Reshaping a minibinder for a YceI-like protein

A histidine sits on a helix of our target, a YceI-like domain-containing protein from Chitinophagaceae. Its ring can both rest against nonpolar side chains and form hydrogen bonds, and a 68-residue minibinder is modelled against the surface around it.

Target sequence: MKRLWVVAAVLCMYSAAAQERFFTKTGTVRFYSKAPMEDIEAVNNTVTAVLDGSSGAFQFAVQMKGFQFRKALMQEHFNENYVESEKYPRAEFRGALTDKAAVAYGKDGTYNVVVKGRLSLHGITREVQAPGTLQVQGGRVTGKSNFTILLSDYNIAIPALVKDKLSNRITITIDLDLEPLKG

Starting binder: PLLVIIIILILYIVAKRNGISKEEYLYQVYFFLKKYERGGLKTPEEMIRMMRMIIEDFEERGEERRAQ

Predicted starting complex, target first:
């Protein structure tokens, strides 16, 4: 009798922890490209993301026209001449934590994670693996990652006239404050 | 048409006044013409707006260099 109740309580705790999902619609993606004449930097604060705590599945989506640049001319070039935002309006990632058991969503703390999946950008899909951290605090999850892509992997052309003056390597920084999704 | 040619000449003059490199001038002209050929600059107002953005960049770079 008593031991049956203890087993039931433990099973309930595991079931509840395995069912949590987390989301945001206001995630931040920054990118940075070092260039000889001027460093290129943009920020998008309207990133949507979902993390499934039970499966480790992770997805995010970025509206390319949501990237803000300091100079309007650079924003025009980004949208019209590099990523072609009218033709390819969204970047999307679909993947998962490589070790879903590494994170205990019921226990506050900081967890080192690796996310692996497919990034679709400029109509091209590539596998990406990136390290990051998940900070669990009071039922909220803060995710952070920093990784690099090559423009050439996504057929984003750099005109020959400036090819030696613009970097093919882009540093991407992700910062997500995820809220529990009830239901 | 004629407005496109005028804009290119204005950009050249502004580029020279602000010490803009030949490569950077040609870069901006290339993308202006590409946008025009694609039909992305349909009205004089759109062409002038694009020209103004380029001029502002050239003048900002020129001011930064003179401030050294």
């Amino acid at each position: 009798m008593k031991r049956l109740w203890v087993v039931a309580a433990v099973l309930c705790m595991y079931s509840a922890a395995a069912q949590e999902r987390f989301f945001t619609k206001t995630g931040t993606v920054r990118f940075y490209s070092k260039a000889p004449m001027e460093d290129i930097e943009a920020v998008n604060n309207t990133v949507t993301a979902v993390l499934d705590g039970s499966s480790g599945a992770f997805q995010f989506a970025v509206q390319m026209k949501g990237f803000q640049f300091r100079k309007a001319l650079m924003q025009e070039h980004f949208n019209e001449n590099y990523v072609e935002s009218e033709k390819y309006p969204r970047a999307e990632f679909r993947g998962a934590l490589t070790d879903k058991a590494a994170v205990a969503y019921g226990k506050d703390g900081t967890y080192n994670v690796v996310v692996k999946g497919r990034l679709s950008l400029h109509g091209i899909t590539r596998e990406v693996q990136a390290p990051g951290t998940l900070q669990v605090q009071g039922g909220r999850v803060t995710g952070k990652s920093n990784f690099t892509i090559l423009l050439s992997d996504y057929n984003i052309a750099i005109p020959a006239l400036v090819k030696d003056k613009l970097s093919n390597r882009i540093t991407i920084t992700i910062d997500l404050d995820l809220e529990p999704l009830k239901g | 048409p004629l407005l496109v040619i005028i804009i290119i000449l204005i950009l050249y003059i502004v580029a020279k006044r602000n010490g803009i490199s030949k490569e950077e001038y040609l870069y901006q002209v290339y993308f202006f013409l590409k946008k025009y050929e694609r039909g992305g600059l349909k009205t004089p107002e759109e062409m002038i707006r694009m020209m103004r953005m380029i001029i502002e960049d050239f003048e900002e770079r020129g001011e930064e260099r003179r401030a050294q």

The structures here are computed rather than measured, and every verdict on binding is a prediction drawn from a modelled interface.

That histidine is the target's His77, and the binder's second helix meets it with Tyr27, Gln28 and Phe31. The third helix lies along the target's Ala72, Leu73 and Glu76 and forms salt bridges with its Glu38, Arg70 and Lys71. Mutations are always in the binder, and each mutant is compared with the parent sequence, the best design up to that point.

Problem: What happens with F31M, in the binder's second helix?

Solution: The mutant is predicted to bind more tightly. Phe31 lies against the target's His77, Asn81 and Pro159, while methionine keeps the first two and trades Pro159 for Tyr82. The binder's Glu24 and Tyr27 now reach the target's Met37, and Tyr30 takes over at Pro159, although Lys35 loses its salt bridge to Glu80. A flexible side chain may let the helix settle better. F31M enters the parent sequence.

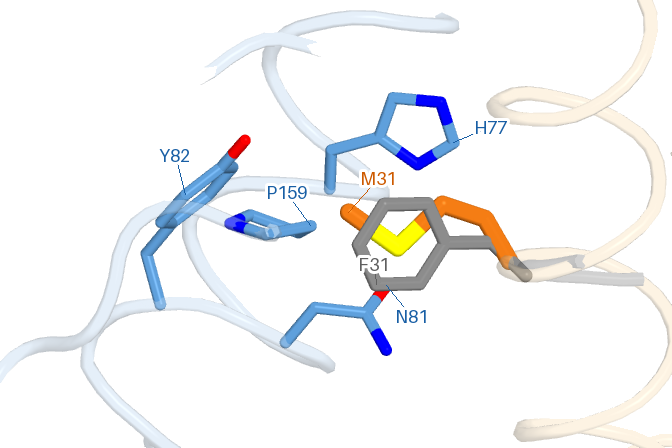
F31M with the target's His77, Asn81, Tyr82 and Pro159, showing the old side chain in gray, the new one in orange and target residues in blue. Only one of the repeated predictions is pictured each time, with dashes for its possible hydrogen bonds; some don't hold up in repeat predictions, and the text doesn't count them.

Problem: How does K34R fare, one turn further along?

Solution: Computed binding goes down. Lysine and arginine both just graze the target's Asn81, so the local contacts explain little. The binder's Arg38 does lose its salt bridge to the target's Glu80, perhaps disturbed by a bulkier positive neighbor. Lys34 stays.

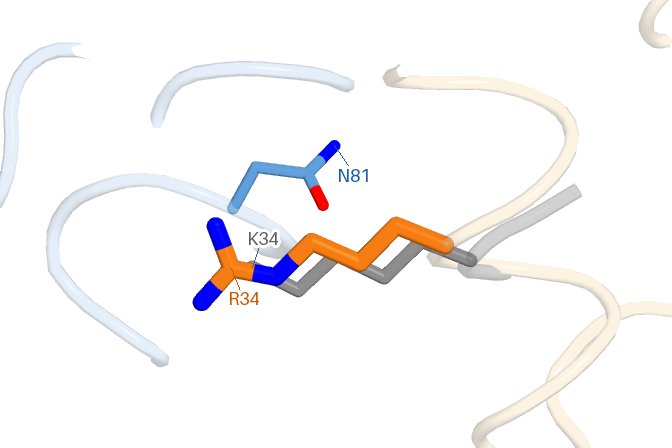
K34R beside the target's Asn81.

Problem: What about L26M, Y27I and Q28L together?

Solution: The predicted loss is large, and the model cannot place the binder with confidence. In the parent sequence, Leu26 only brushes the target's Leu161, but Tyr27 touches Met37, His77, Pro159 and Val162 and hydrogen-bonds to Tyr82, while Gln28 hydrogen-bonds to His77. Isoleucine and leucine side chains cannot make those bonds. That is a plausible cause, though no single mutation can be blamed.

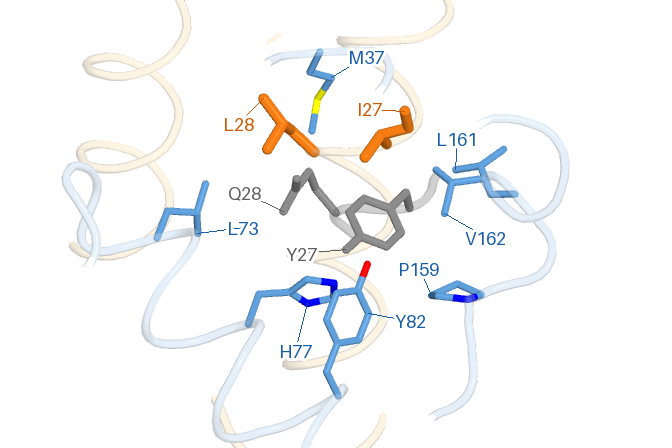
Y27I and Q28L with the target's Met37, Leu73, His77, Tyr82, Pro159, Leu161 and Val162.

Problem: What does M50Y do in the third helix?

Solution: Predicted binding is about unchanged. Like methionine, tyrosine rests on the target's Glu76, and it adds contact with Leu73 and a hydrogen bond to His77. The binder's Lys35 and Arg49 gain salt bridges to Glu80 and Glu76, respectively. However, its Gln28 loses the bond to His77 and Met31 leaves Tyr82, so the changes may cancel. The parent sequence keeps Met50.

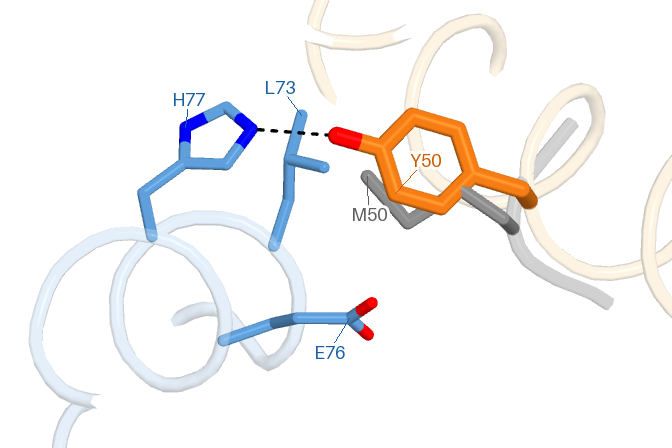
M50Y with the target's Leu73, Glu76 and His77.

Problem: And if M50Y comes with L26I and K34L?

Solution: By the model, this mutant is much less likely to bind. Tyr50 makes the same contacts as before, and positions 26 and 34 still only skim the target's Leu161 and Asn81. The binder's Glu24 and Tyr27 shift toward the target's Lys165 and Leu161, both leaving Met37, and Tyr27 also leaves Pro159. Since M50Y alone is neutral, the added mutations or the combination are probably responsible.

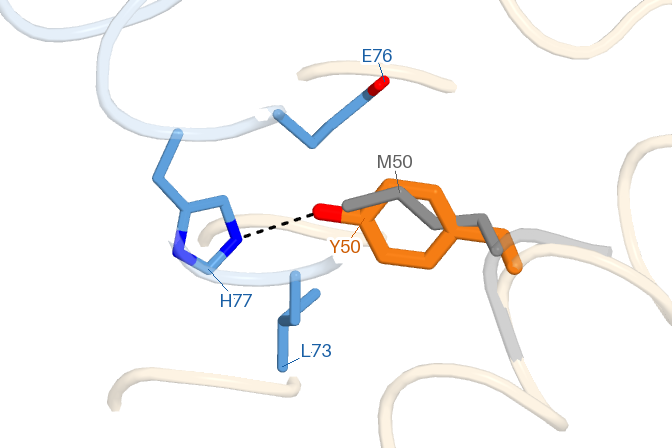
M50Y in the triple mutant, with the target's Leu73, Glu76 and His77.

Problem: How does leucine compare with methionine in M31L?

Solution: The mutant is predicted to bind more weakly. Leu31 keeps the target's His77 but loses Asn81 and Tyr82, and the neighboring contacts with Met37 and Pro159 that came with F31M disappear. Leucine is nonpolar too, but its shorter, branched shape seems less suited to this spot.

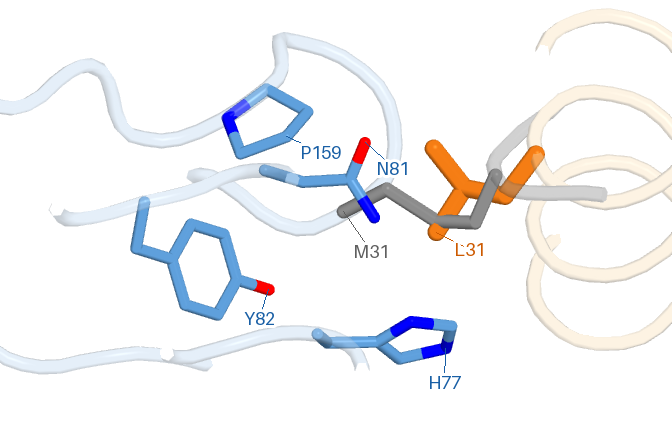
M31L with the target's His77, Asn81, Tyr82 and Pro159.

Problem: What follows from K35Y, in the second helix?

Solution: Computed binding falls sharply. Lys35 lies against the target's Glu76 and Glu80, forming a salt bridge with Glu76. Tyrosine touches and hydrogen-bonds to Glu80 but gives up Glu76, and the binder's Glu60 loses its salt bridge to Lys71. This acidic patch appears to prefer a positive charge.

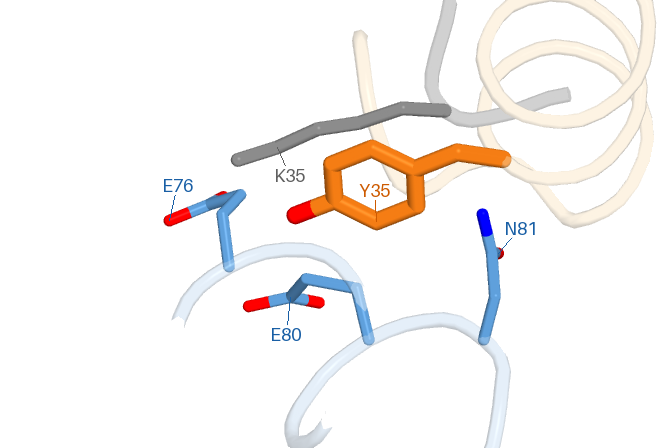
K35Y with the target's Glu76, Glu80 and Asn81.

Problem: What is the effect of I54W, in the third helix?

Solution: It brings a large predicted loss. Ile54 sits on the target's Leu73, and tryptophan touches His77 as well. Yet the binder's Arg38 and Glu60 lose their salt bridges to Glu80 and Lys71, even as Lys35 gains one to Glu80. The big ring may push the surrounding interface out of alignment.

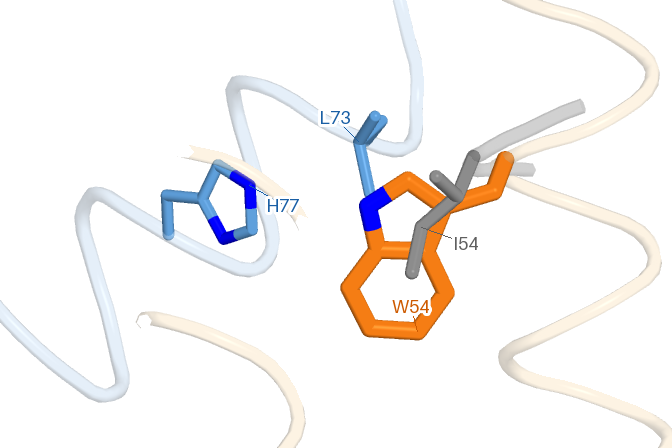
I54W with the target's Leu73 and His77.

Problem: How do E23P, K34R and R38V behave as a set?

Solution: Binding becomes far less likely in the model, which finds no reliable placement. The original Glu23 has only glancing contact with the target's Leu161 and Lys165, as does Lys34 with Asn81. The binder's Arg38, however, holds Glu80 through a salt bridge and a backbone hydrogen bond, which valine cannot reproduce. Proline may also disturb the helix, and K34R is unfavorable alone, so any of them could contribute.

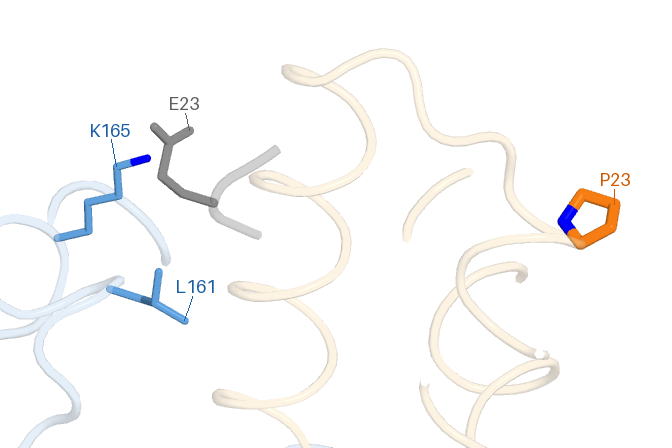
E23P, laid onto the parent sequence's pose, with the target's Leu161 and Lys165.

Problem: Where do L26I, M31F and D57H lead?

Solution: The model predicts weaker binding. Ile26 makes fuller contact with the target's Leu161, while Phe31 again touches Pro159 in place of Tyr82. His57 keeps Leu73 and escapes Asp57's proximity to the target's negative Glu38, but loses the salt bridge to Lys71. Undoing F31M probably costs something, though the effects cannot be separated.

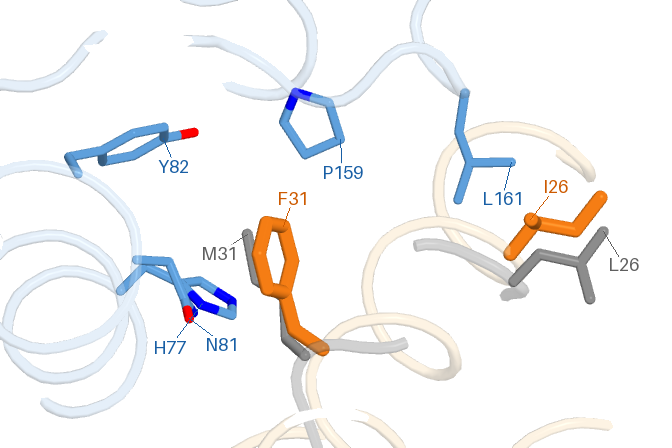
M31F and L26I with the target's His77, Asn81, Tyr82, Pro159 and Leu161.

Problem: What comes of E24K, R38Q and I54V?

Solution: Predicted binding drops steeply. Lys24 keeps the target's Met37 and adds a salt bridge to its Glu38, and the smaller Val54 still touches Leu73. The binder's Gln38 lets go of Glu80 and finds no steady partner, while Tyr27 slips off Pro159. Whichever mutation matters most, the new salt bridge does not rescue the set.

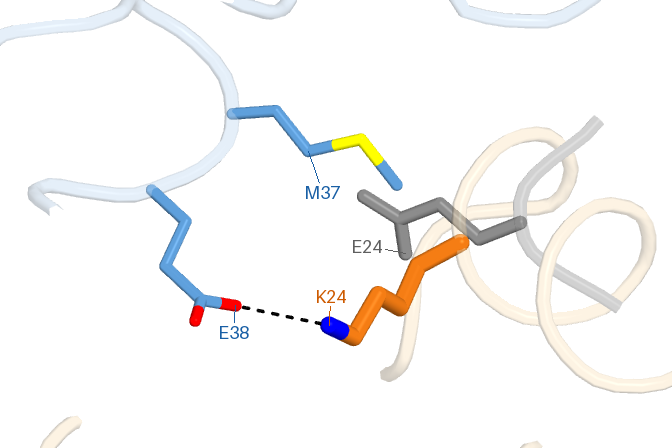
E24K with the target's Met37 and Glu38.

Problem: What does D57L do, between target residues of opposite charge?

Solution: Computed binding goes down. Leucine touches the target's Lys71 and Leu73 and removes the like-charge encounter with Glu38, but it cannot form aspartate's salt bridge to Lys71. The binder's Tyr27 and Met50 also lose Pro159 and Glu76, respectively. As the D57H-containing mutant also suggests, that bridge may be worth the nearby repulsion.

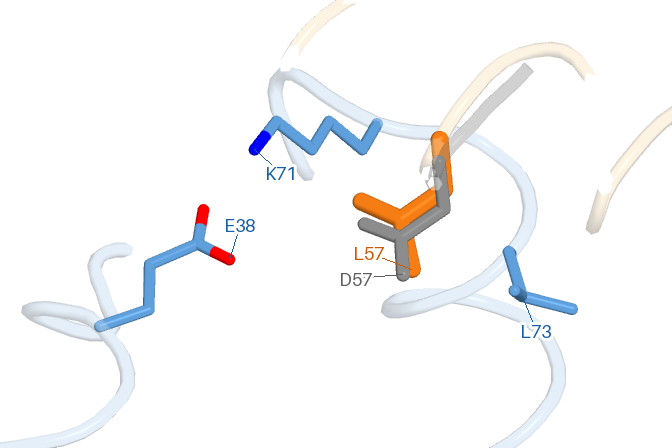
D57L with the target's Glu38, Lys71 and Leu73.

Problem: How do V4P, K22F and Q28E fare together?

Solution: This mutant is more likely to bind, by the model. Positions 4 and 22, in the first and second helices, have no lasting target contact before or after. Glu28 retains glutamine's hydrogen bond to the target's His77 and now also nestles against Leu73 and His77. That makes Q28E the natural candidate, but indirect effects of the others cannot be excluded. All three enter the parent sequence.

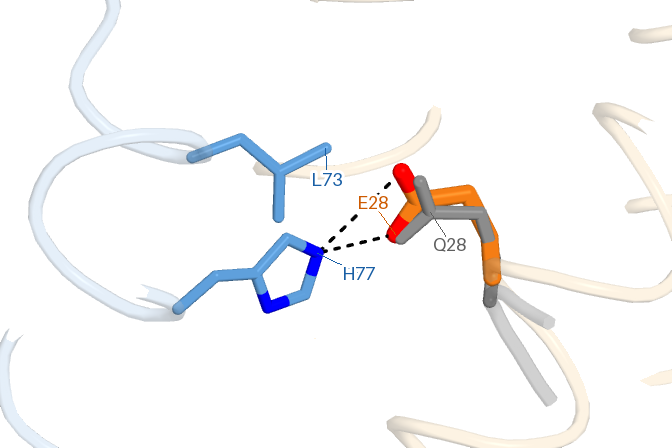
Q28E with the target's Leu73 and His77.

Problem: What does M50Y do in this new background?

Solution: This time it gives a predicted gain. Tyr50 simply rests on the target's Glu76, as methionine does, without its earlier bond to His77. The binder's Lys34 gains a hydrogen bond to Asn81, while Met31 leaves Tyr82 and Lys35 leaves Glu80. These contacts do not clearly explain the gain, but Glu28 keeps its bond to His77 where Gln28 did not, which may matter. M50Y is carried forward.

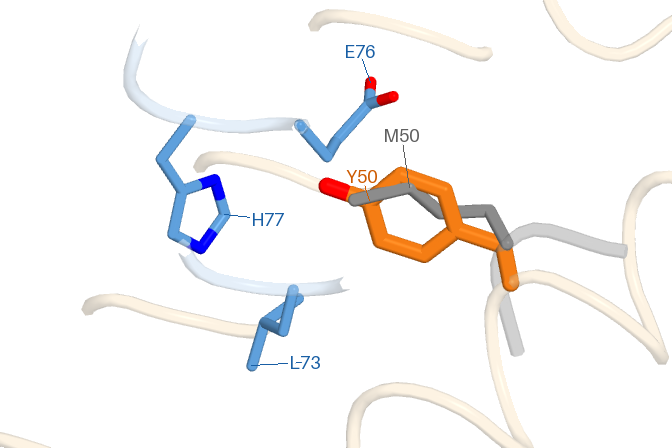
M50Y in the updated parent sequence, with the target's Leu73, Glu76 and His77.

Problem: What about R38N, in the second helix?

Solution: The mutant is predicted to bind more weakly. The binder's Arg38 now only grazes the target's Glu80 and Asn81, but asparagine has no steady contact at all, and Lys34 loses its hydrogen bond to Asn81. A long, positive side chain may help near Glu80 even without a firm salt bridge. Arg38 stays.

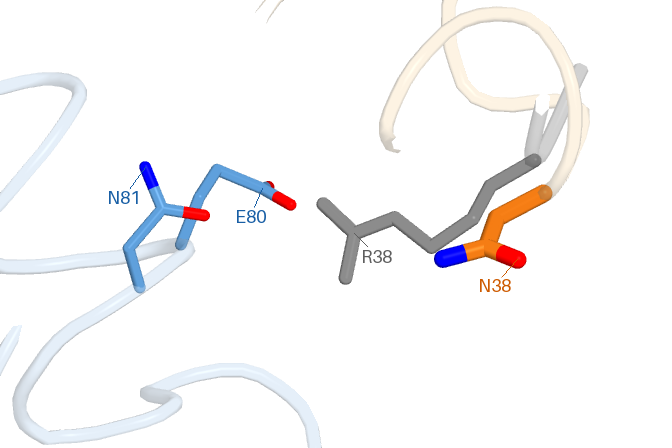
R38N with the target's Glu80 and Asn81.

The best design overall carries V4P, K22F, Q28E, F31M and M50Y. It is predicted to bind far more tightly than the starting binder, with a confidently modelled interface.

Final binder: PLLPIIIILILYIVAKRNGISFEEYLYEVYMFLKKYERGGLKTPEEMIRYMRMIIEDFEERGEERRAQ

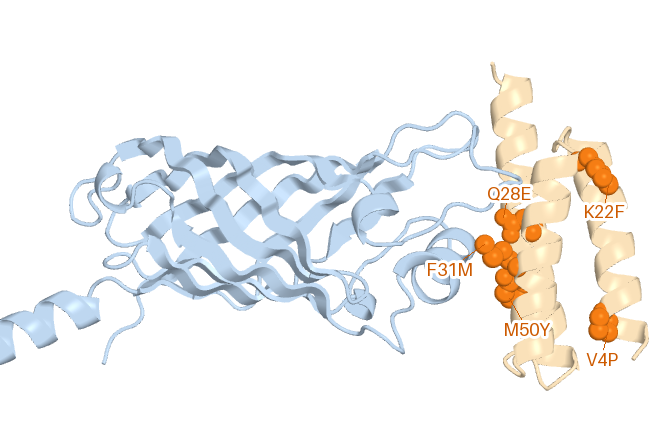
The final complex, with the target in pale blue, the binder in pale orange and the side chains that differ from the start as orange spheres.

The predictions favor a binder that surrounds the target's His77. Binder position 27 supplies a tyrosine that touches His77, Pro159, Leu161 and Val162 and hydrogen-bonds to Tyr82. Position 28 supplies a hydrogen-bond partner for His77, here glutamate, and position 31 prefers methionine to phenylalanine or leucine. On the third helix, Met53 and a medium-sized Ile54 cover the target's Leu73, while Tyr50 on Glu76 helps only in the later background.

Around this core, the model favors matching charges: the binder's Lys35 and Arg38 toward the target's Glu76 and Glu80, and its Asp57 and Glu60 toward Lys71 and Arg70. Lysine suits position 34, beside Asn81, better than arginine. The things to avoid are tryptophan at 54, neutral replacements at 35, 38 or 57, and stripping the hydrogen-bonding groups from 27 and 28 together.